# Design review: a nanobody against TcmI

The target is the tetracenomycin polyketide synthesis protein TcmI from Streptomyces.

Target sequence: MMNMRSMVTVSKMDHNSIPEVSKLFTEFDSTEIPNLIGLCRRQLFVHDDVQIHLYDFAEQADQSALAKVKGDPRMARLSMDLKPFVAPYDPETWNSPADSAAFCFYDWQDEPIENAGRTDTTVTVTRMDQASIPAVTSIFRESDSTESPRSMGTRRRQLFAYRDLCIHIQDHDGSDGADIAQKAASDIWFGKVVRDLPELADQKPTTDGHASRFYGWVAP

Starting nanobody: QVQLQESGGGLVQAGGSLRLSCTTSGRLPSNIVLSWFRQAPGEEREFVGAISRSSGLTDYADSVKGRFTISRDNAKNTFYLQMNSLKTEDTAVYYCAAVRVGIPFGGFGYDYWGQGTQVTVSS

The structures and binding effects described here, however plausible, are computed rather than measured.

## 1. Phe105Arg

Phe105, in the binder's CDR3 loop, rests against target Met7, Thr9, Tyr55, Pro97, Ala98 and Ala101. When introduced into the starting design, Phe105Arg is predicted to impair binding severely.

No reliable bound structure emerges. With the surrounding loop unchanged, a charged side chain probably sits poorly on this largely nonpolar patch. The starting design remains the baseline.

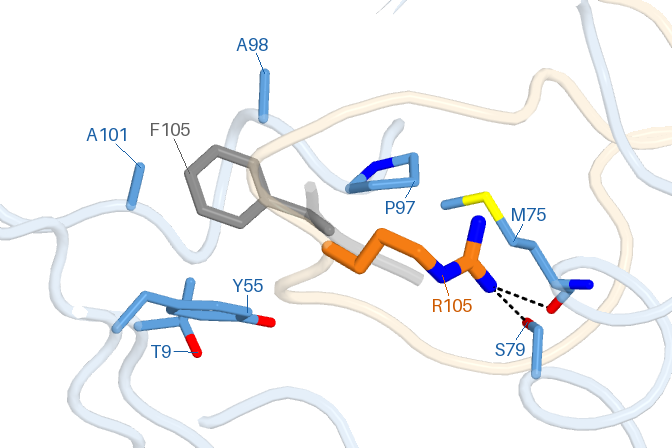
Phe105Arg, with the old side chain in gray, the new one in orange and target residues, including Thr9, Tyr55 and Pro97, in blue. Each close-up shows one of several predicted models, with close polar atoms joined by dashes; the text follows the consensus of the predictions, so the two can differ.

## 2. Val33His

Val33 in CDR1 fits against target Gly71, Pro73 and Ala76. The Val33His variant is predicted to bind much worse than the baseline.

The binder cannot be placed with confidence. These compact target residues allow a close approach, which may leave no room for a larger, polar ring. Val33 stays.

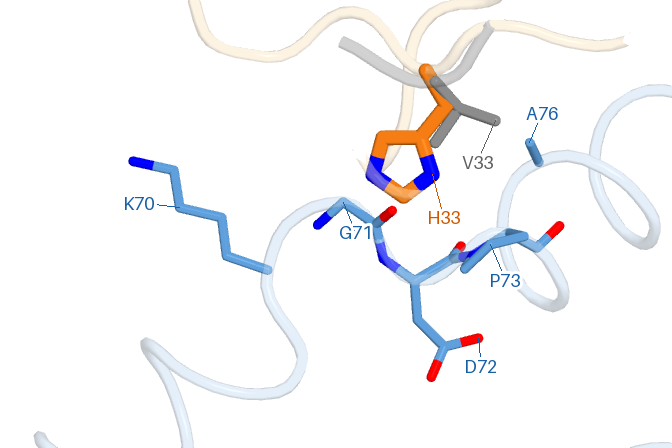
Val33His laid onto the earlier pose, beside target Gly71, Pro73 and Ala76.

## 3. Phe105Pro

Proline replaces the CDR3 aromatic ring that bridges the target's strands and its Pro97 region. Phe105Pro on the binder: predicted binding down against the baseline.

The binder shifts, and Pro105 meets target Phe28, Ile37 and Met75, with backbone hydrogen bonds to Arg42 and Tyr55. Binder Asp111 gains a salt bridge to target Lys83, while target Met80 trades binder Tyr110 for Val99. The new contacts apparently do not repay the lost aromatic packing, and the substitution is dropped.

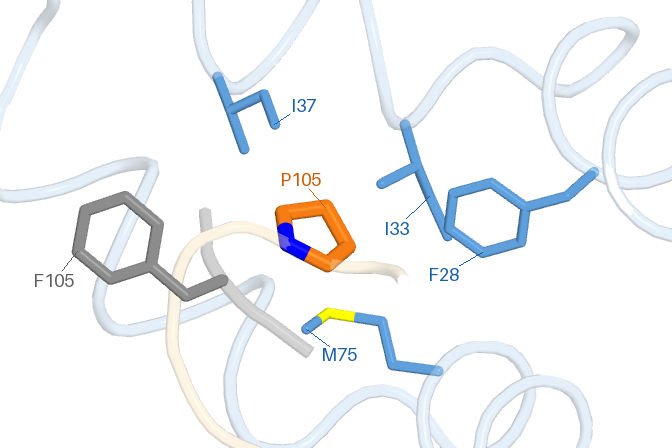
Phe105Pro, with the old binder laid onto the new pose, near target Phe28, Ile37 and Met75.

## 4. Pro104Phe/Phe105Arg/Gly106Pro

In CDR3, Pro104 touches target Met7, Tyr55 and Phe57, Phe105 covers the adjacent patch, and Gly106 only grazes target Ser79 and Pro97. Variant Pro104Phe/Phe105Arg/Gly106Pro behaves as an improved binder in the prediction and becomes the baseline.

Phe104 lies against target Met7, Ile37, Phe57 and Leu66, and its backbone hydrogen-bonds to Tyr55. Arg105 retains target Met7, Thr9 and Pro97. Pro106 reaches target Met75, Leu78, Ser79 and Leu82, while binder Ile103 gives up its contact with Met75.

Added hydrophobic packing on both sides may accommodate the arginine that is unfavorable alone, though no single substitution can take the credit.

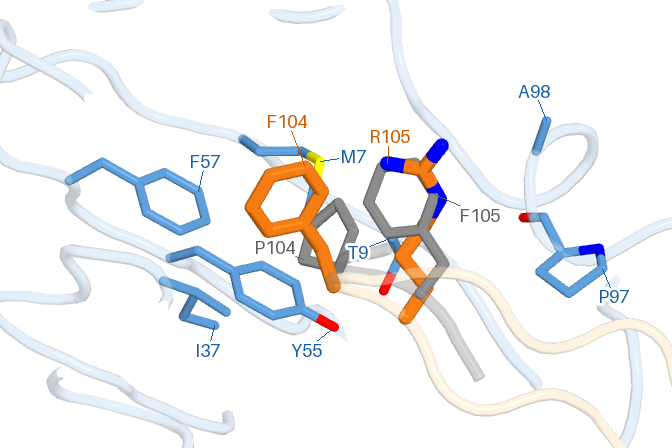
Pro104Phe and Phe105Arg among target Met7, Thr9, Ile37, Tyr55, Phe57 and Pro97.

## 5. Gly109Pro

Gly109 in CDR3 shares a backbone-to-backbone hydrogen bond with target Ser79. Gly109Pro is a large predicted loss for binding.

The complex is too uncertain to show new contacts. Proline lacks an amide hydrogen and restricts the backbone, which the loop in this particular baseline may be unable to absorb. The baseline is unchanged.

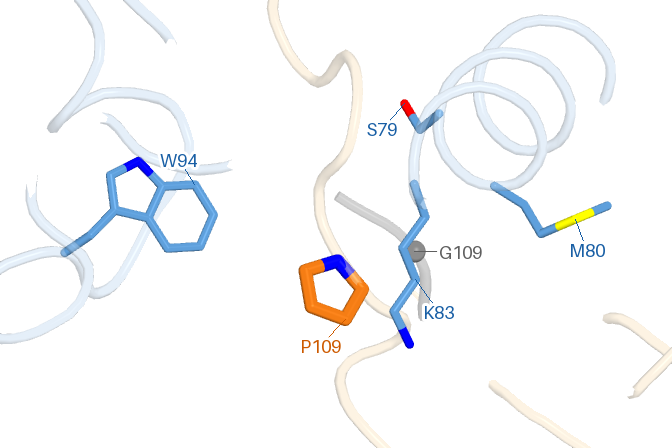
Gly109Pro beside target Ser79, Met80, Lys83 and Trp94.

## 6. Arg100Lys

Arg100 in CDR3 has no consistent contact with the target in this baseline. Arg100Lys appears to have essentially no effect on predicted binding.

Lys100 finds no steady partner either. Exchanging one long, positive side chain for another probably changes little here, and Arg100 is kept.

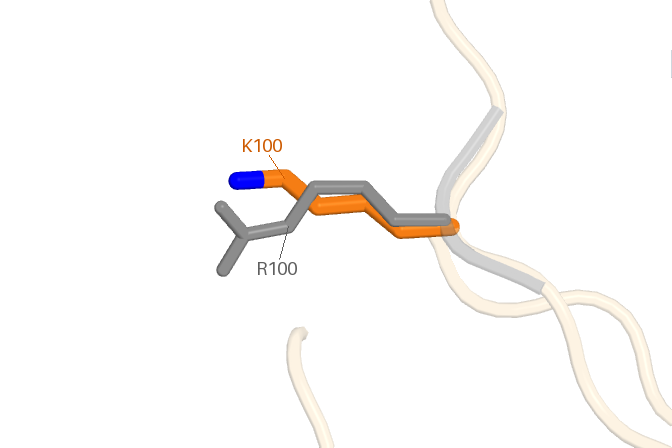
Arg100Lys, with no target residue near enough to be drawn.

## 7. Thr58Val/Val101Trp/Gly107Ser

Thr58 in CDR2 lightly brushes target Pro73. In CDR3, Val101 sits on target Met75 and Ala76, and the Gly107 backbone hydrogen-bonds to target Ser79. When introduced together, these substitutions are predicted to impair binding severely.

Val58 remains peripheral, Trp101 spreads onto target Lys70 and Gly71, and Ser107 lacks the hydrogen bond. Binder Arg105 also loses target Met7 and Thr9. The bulky indole may displace the loop, but the three effects cannot be separated here. None is carried forward.

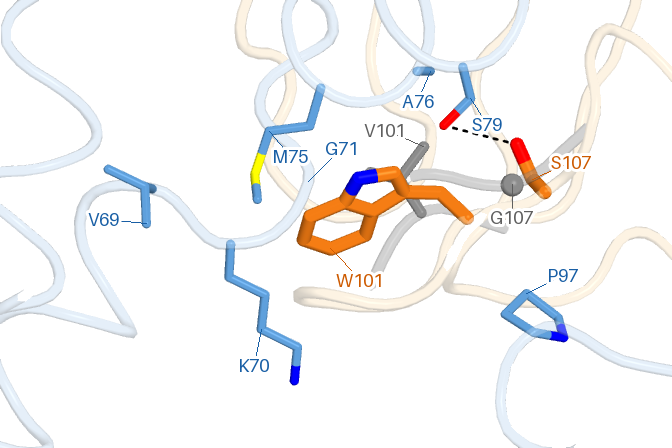
Val101Trp and Gly107Ser near target Lys70, Gly71, Met75, Ala76 and Ser79.

## 8. Ser30Asp/Gly109Pro/Tyr110Lys

Ser30 in CDR1 hydrogen-bonds to target Lys70. In CDR3, Gly109 bonds to the target's Ser79 backbone, and Tyr110 covers target Ala76 and Met80. The Ser30Asp/Gly109Pro/Tyr110Lys variant is predicted to bind far worse and is set aside.

No dependable pose is found. Gly109Pro is already damaging alone in this baseline, so the result says little about the two new charges.

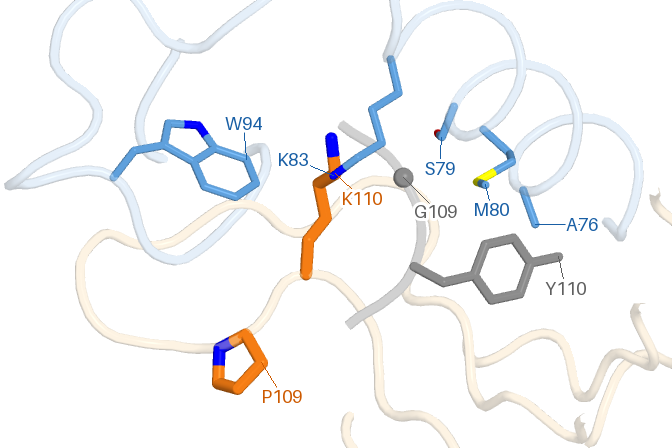
Gly109Pro and Tyr110Lys laid onto the earlier pose, near target Ala76, Ser79, Met80 and Lys83.

## 9. Val101Trp

This variant changes only Val101, the small CDR3 side chain against target Met75 and Ala76. Val101Trp on the binder: predicted binding sharply down against the baseline.

Its placement on the target is unresolved. Tryptophan alone is enough for a loss of the kind seen in variant 7, probably because it is too large to sit against this helix. Val101 stays.

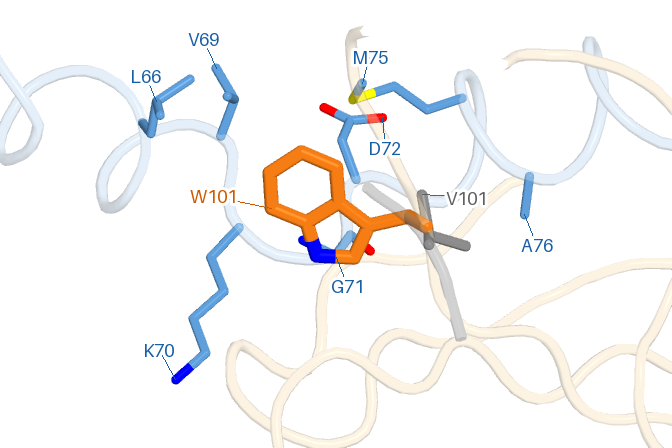
Val101Trp beside target Val69, Lys70, Gly71, Met75 and Ala76.

## 10. Val33Met/Val101Tyr/Gly109Met

Binder Val33 and Val101 both touch target Ala76, from CDR1 and CDR3 respectively, while Gly109 bonds to target Ser79. Variant Val33Met/Val101Tyr/Gly109Met behaves as a badly compromised binder in the prediction and is discarded.

No trustworthy contacts can be read. All three side chains grow, and crowding along the target helix would agree with the earlier enlargements at positions 33 and 101, although the blame cannot be apportioned.

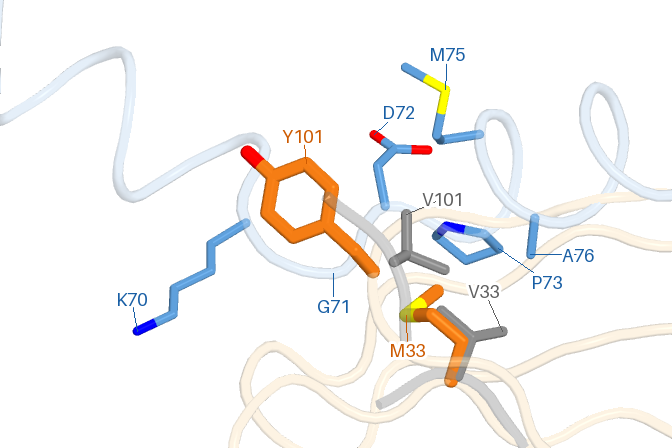
Val33Met and Val101Tyr laid onto the earlier pose, near target Gly71, Pro73, Met75 and Ala76.

## 11. Asp59Asn

Asp59 in CDR2 forms a salt bridge with target Arg77. Asp59Asn is a large loss for computed binding.

The variant has no well-defined pose. Asparagine preserves size while removing the negative charge, which suggests that the charge pair helps anchor CDR2. Asp59 is retained.

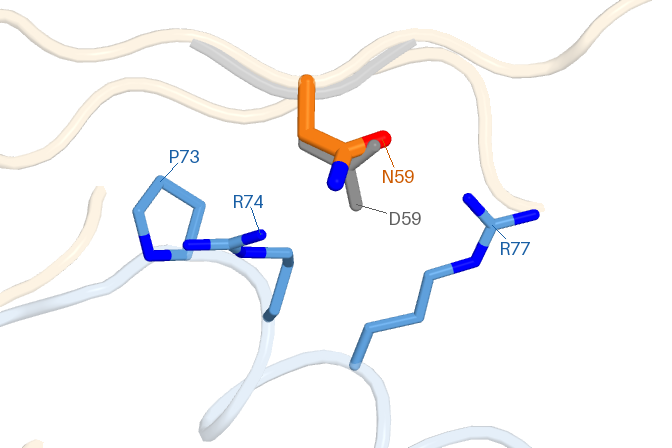
Asp59Asn laid onto the earlier pose, beside target Pro73, Arg74 and Arg77.

## 12. Asn31Pro/Thr58Glu/Asp59Trp

Asn31 in CDR1 leans on target Lys70. In CDR2, Thr58 skims target Pro73 and Asp59 pairs with target Arg77. Asn31Pro/Thr58Glu/Asp59Trp appears to impair predicted binding greatly, and the baseline stands.

The bound arrangement is uncertain. Removing the salt bridge is a plausible cause, with the neighboring glutamate apparently unable to rescue the variant, but proline could also distort CDR1.

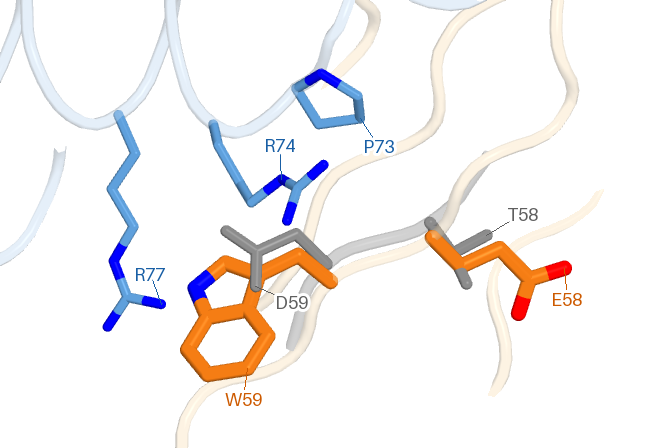
Thr58Glu and Asp59Trp laid onto the earlier pose, near target Pro73, Arg74 and Arg77.

## 13. Gly102Asp

Gly102 in CDR3 makes only glancing contact with target Met75. When introduced into this binder, Gly102Asp is predicted to improve binding, and it joins the baseline.

Asp102 touches target Pro97. Binder Leu57, Ile103 and Arg105 gain target Asp72, Val69 and Ala98 respectively, while binder Ser52 loses target Pro73 and Phe104 loses target Met7. The aspartate forms no salt bridge with the target, so the benefit may come from replacing a flexible glycine and settling the loop.

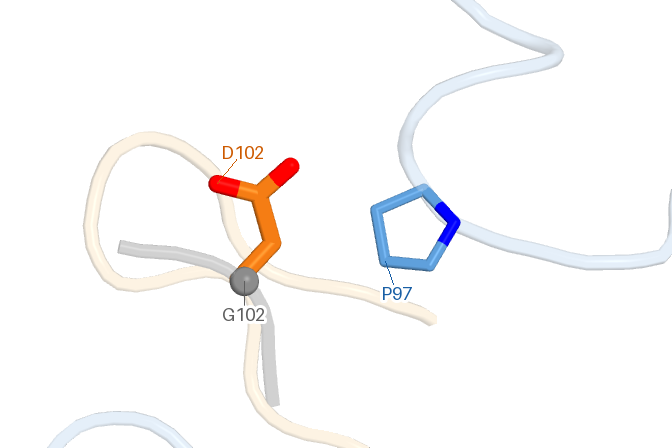
Gly102Asp beside target Pro97.

## 14. Asp59Thr/Arg100Asn/Gly107Ser

Binder Asp59 touches target Pro73 and pairs with Arg77. In CDR3, Arg100 now hydrogen-bonds to the backbone of target Asn95, and Gly107 bonds to target Ser79. The Asp59Thr/Arg100Asn/Gly107Ser variant is expected to bind worse and is not kept.

Thr59 still touches Pro73 but has no salt bridge, Asn100 merely grazes target Pro97, and Ser107 preserves the backbone bond. The two lost polar interactions probably explain the decline, in unknown proportions.

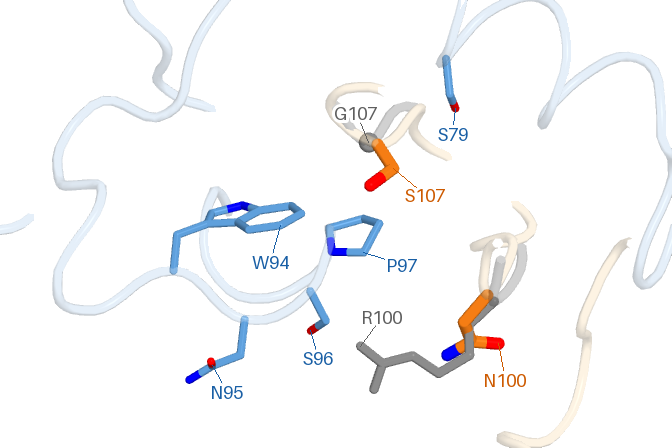
Arg100Asn and Gly107Ser near target Ser79, Trp94, Asn95 and Pro97.

## 15. Gly109Pro

Binder Gly109 still bonds to the backbone of target Ser79, now in a loop that carries Asp102. Gly109Pro on the binder: predicted binding up against the baseline.

Pro109 exchanges the hydrogen bond for packing against target Ser79, Met80 and Lys83. Binder Asn31, Val33 and Ser52 regain target Lys70, Gly71 and Pro73 respectively, while binder Leu57, Asp102 and Phe104 lose target Asp72, Pro97 and Ile37.

Only Asp102 distinguishes this sequence from variant 5. It may favor a loop shape that accepts proline, although the contacts do not show how. This variant becomes the baseline.

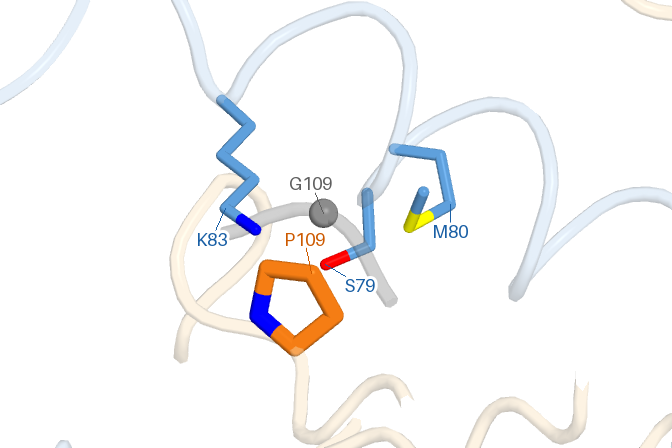
Gly109Pro, with the old binder laid onto the new pose, beside target Ser79, Met80 and Lys83.

## 16. Arg105His

In the current CDR3, Arg105 touches only target Pro97. Variant Arg105His behaves in the prediction as a binder roughly equivalent to the baseline.

His105 contacts target Pro97 and Ala98 and hydrogen-bonds to Ser100 and the Pro97 backbone. Binder Asp102 regains target Pro97, but Pro106 loses target Leu78. The new bonds may only offset that loss and the cost of removing water from polar groups. Arg105 stays.

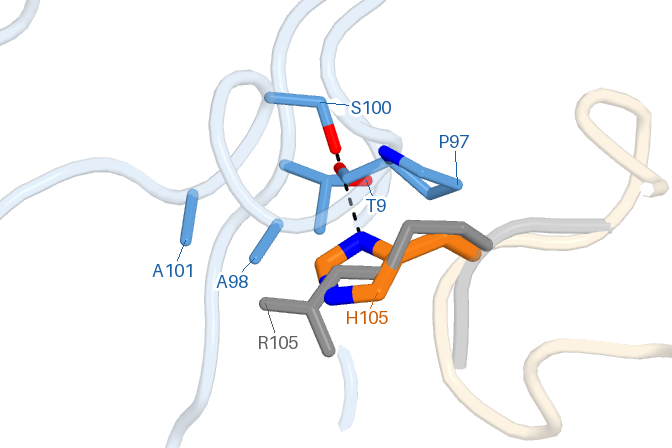
Arg105His near target Thr9, Pro97, Ala98 and Ser100.

## 17. Arg105Phe/Pro106Gly/Pro109Gly

Three CDR3 positions return to their starting residues. Arg105 touches target Pro97; Pro106 sits among target Phe25, Leu78 and Leu82; and Pro109 lies on target Ser79, Met80 and Lys83. Arg105Phe/Pro106Gly/Pro109Gly is a large predicted loss for binding.

Phe105 reaches target Met7, Pro97, Ala98 and Ala101, and Gly106 takes over from Phe104 the backbone bond to target Tyr55. Gly109 makes only faint contact. Losing the packing and stiffness of both prolines probably outweighs the restored aromatic contacts, though neither is tested separately here. The baseline holds.

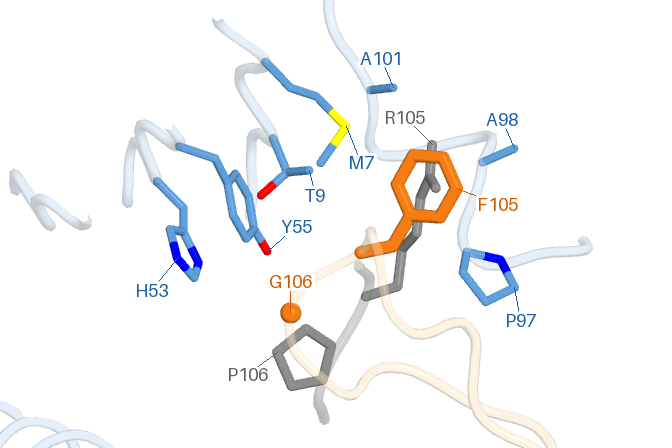
Arg105Phe and Pro106Gly near target Met7, Tyr55, Pro97, Ala98 and Ala101.

## The resulting design

The best design overall is variant 15, which carries Gly102Asp/Pro104Phe/Phe105Arg/Gly106Pro/Gly109Pro. It is predicted to bind far better than the starting nanobody, with a confidently modelled interface.

Final sequence: QVQLQESGGGLVQAGGSLRLSCTTSGRLPSNIVLSWFRQAPGEEREFVGAISRSSGLTDYADSVKGRFTISRDNAKNTFYLQMNSLKTEDTAVYYCAAVRVDIFRPGFPYDYWGQGTQVTVSS

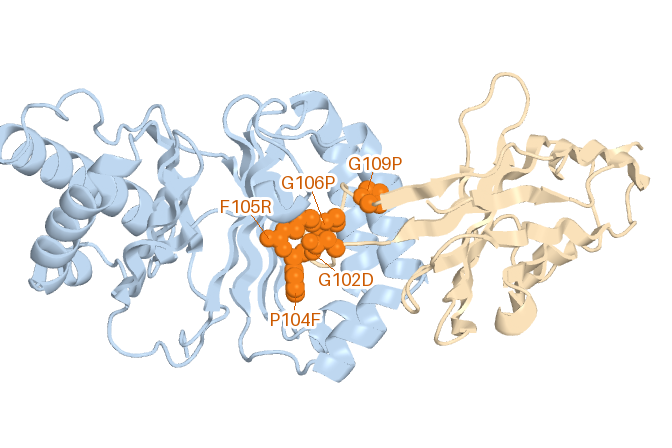
The final complex, with the target in pale blue, the binder in pale orange and side chains that differ from the start as orange spheres.

## What TcmI wants from a binder

The predictions favor a conformationally restricted CDR3 with hydrophobic side chains against the target's strands and helices. Phe104 meets target Met7 and Phe57, Pro106 meets Phe25, Leu78 and Leu82, and Pro109 lies along the helix at Met80. Binder Ile103 and Phe108 also pack broadly, near target Leu66 and Trp94 respectively, but neither is varied. In the remodelled loop, position 105 accepts arginine or histidine about equally.

Around the target's Pro73 to Arg77 stretch, the predictions favor small nonpolar side chains at binder positions 33 and 101, and aspartate at 59 opposite Arg77. Farther along that helix, the Gly107 backbone bonds to target Ser79, Asp111 pairs with target Lys83, and framework Phe37 and Trp113 help cover target Met80.

The modelled results argue against enlarging either valine, removing the charge at 59, or undoing the substitutions at 105, 106 and 109 together. They also caution against judging a substitution apart from its loop: Arg105 is unfavorable alone but accepted with Phe104 and Pro106, and Pro109 is favored only once Asp102 is present.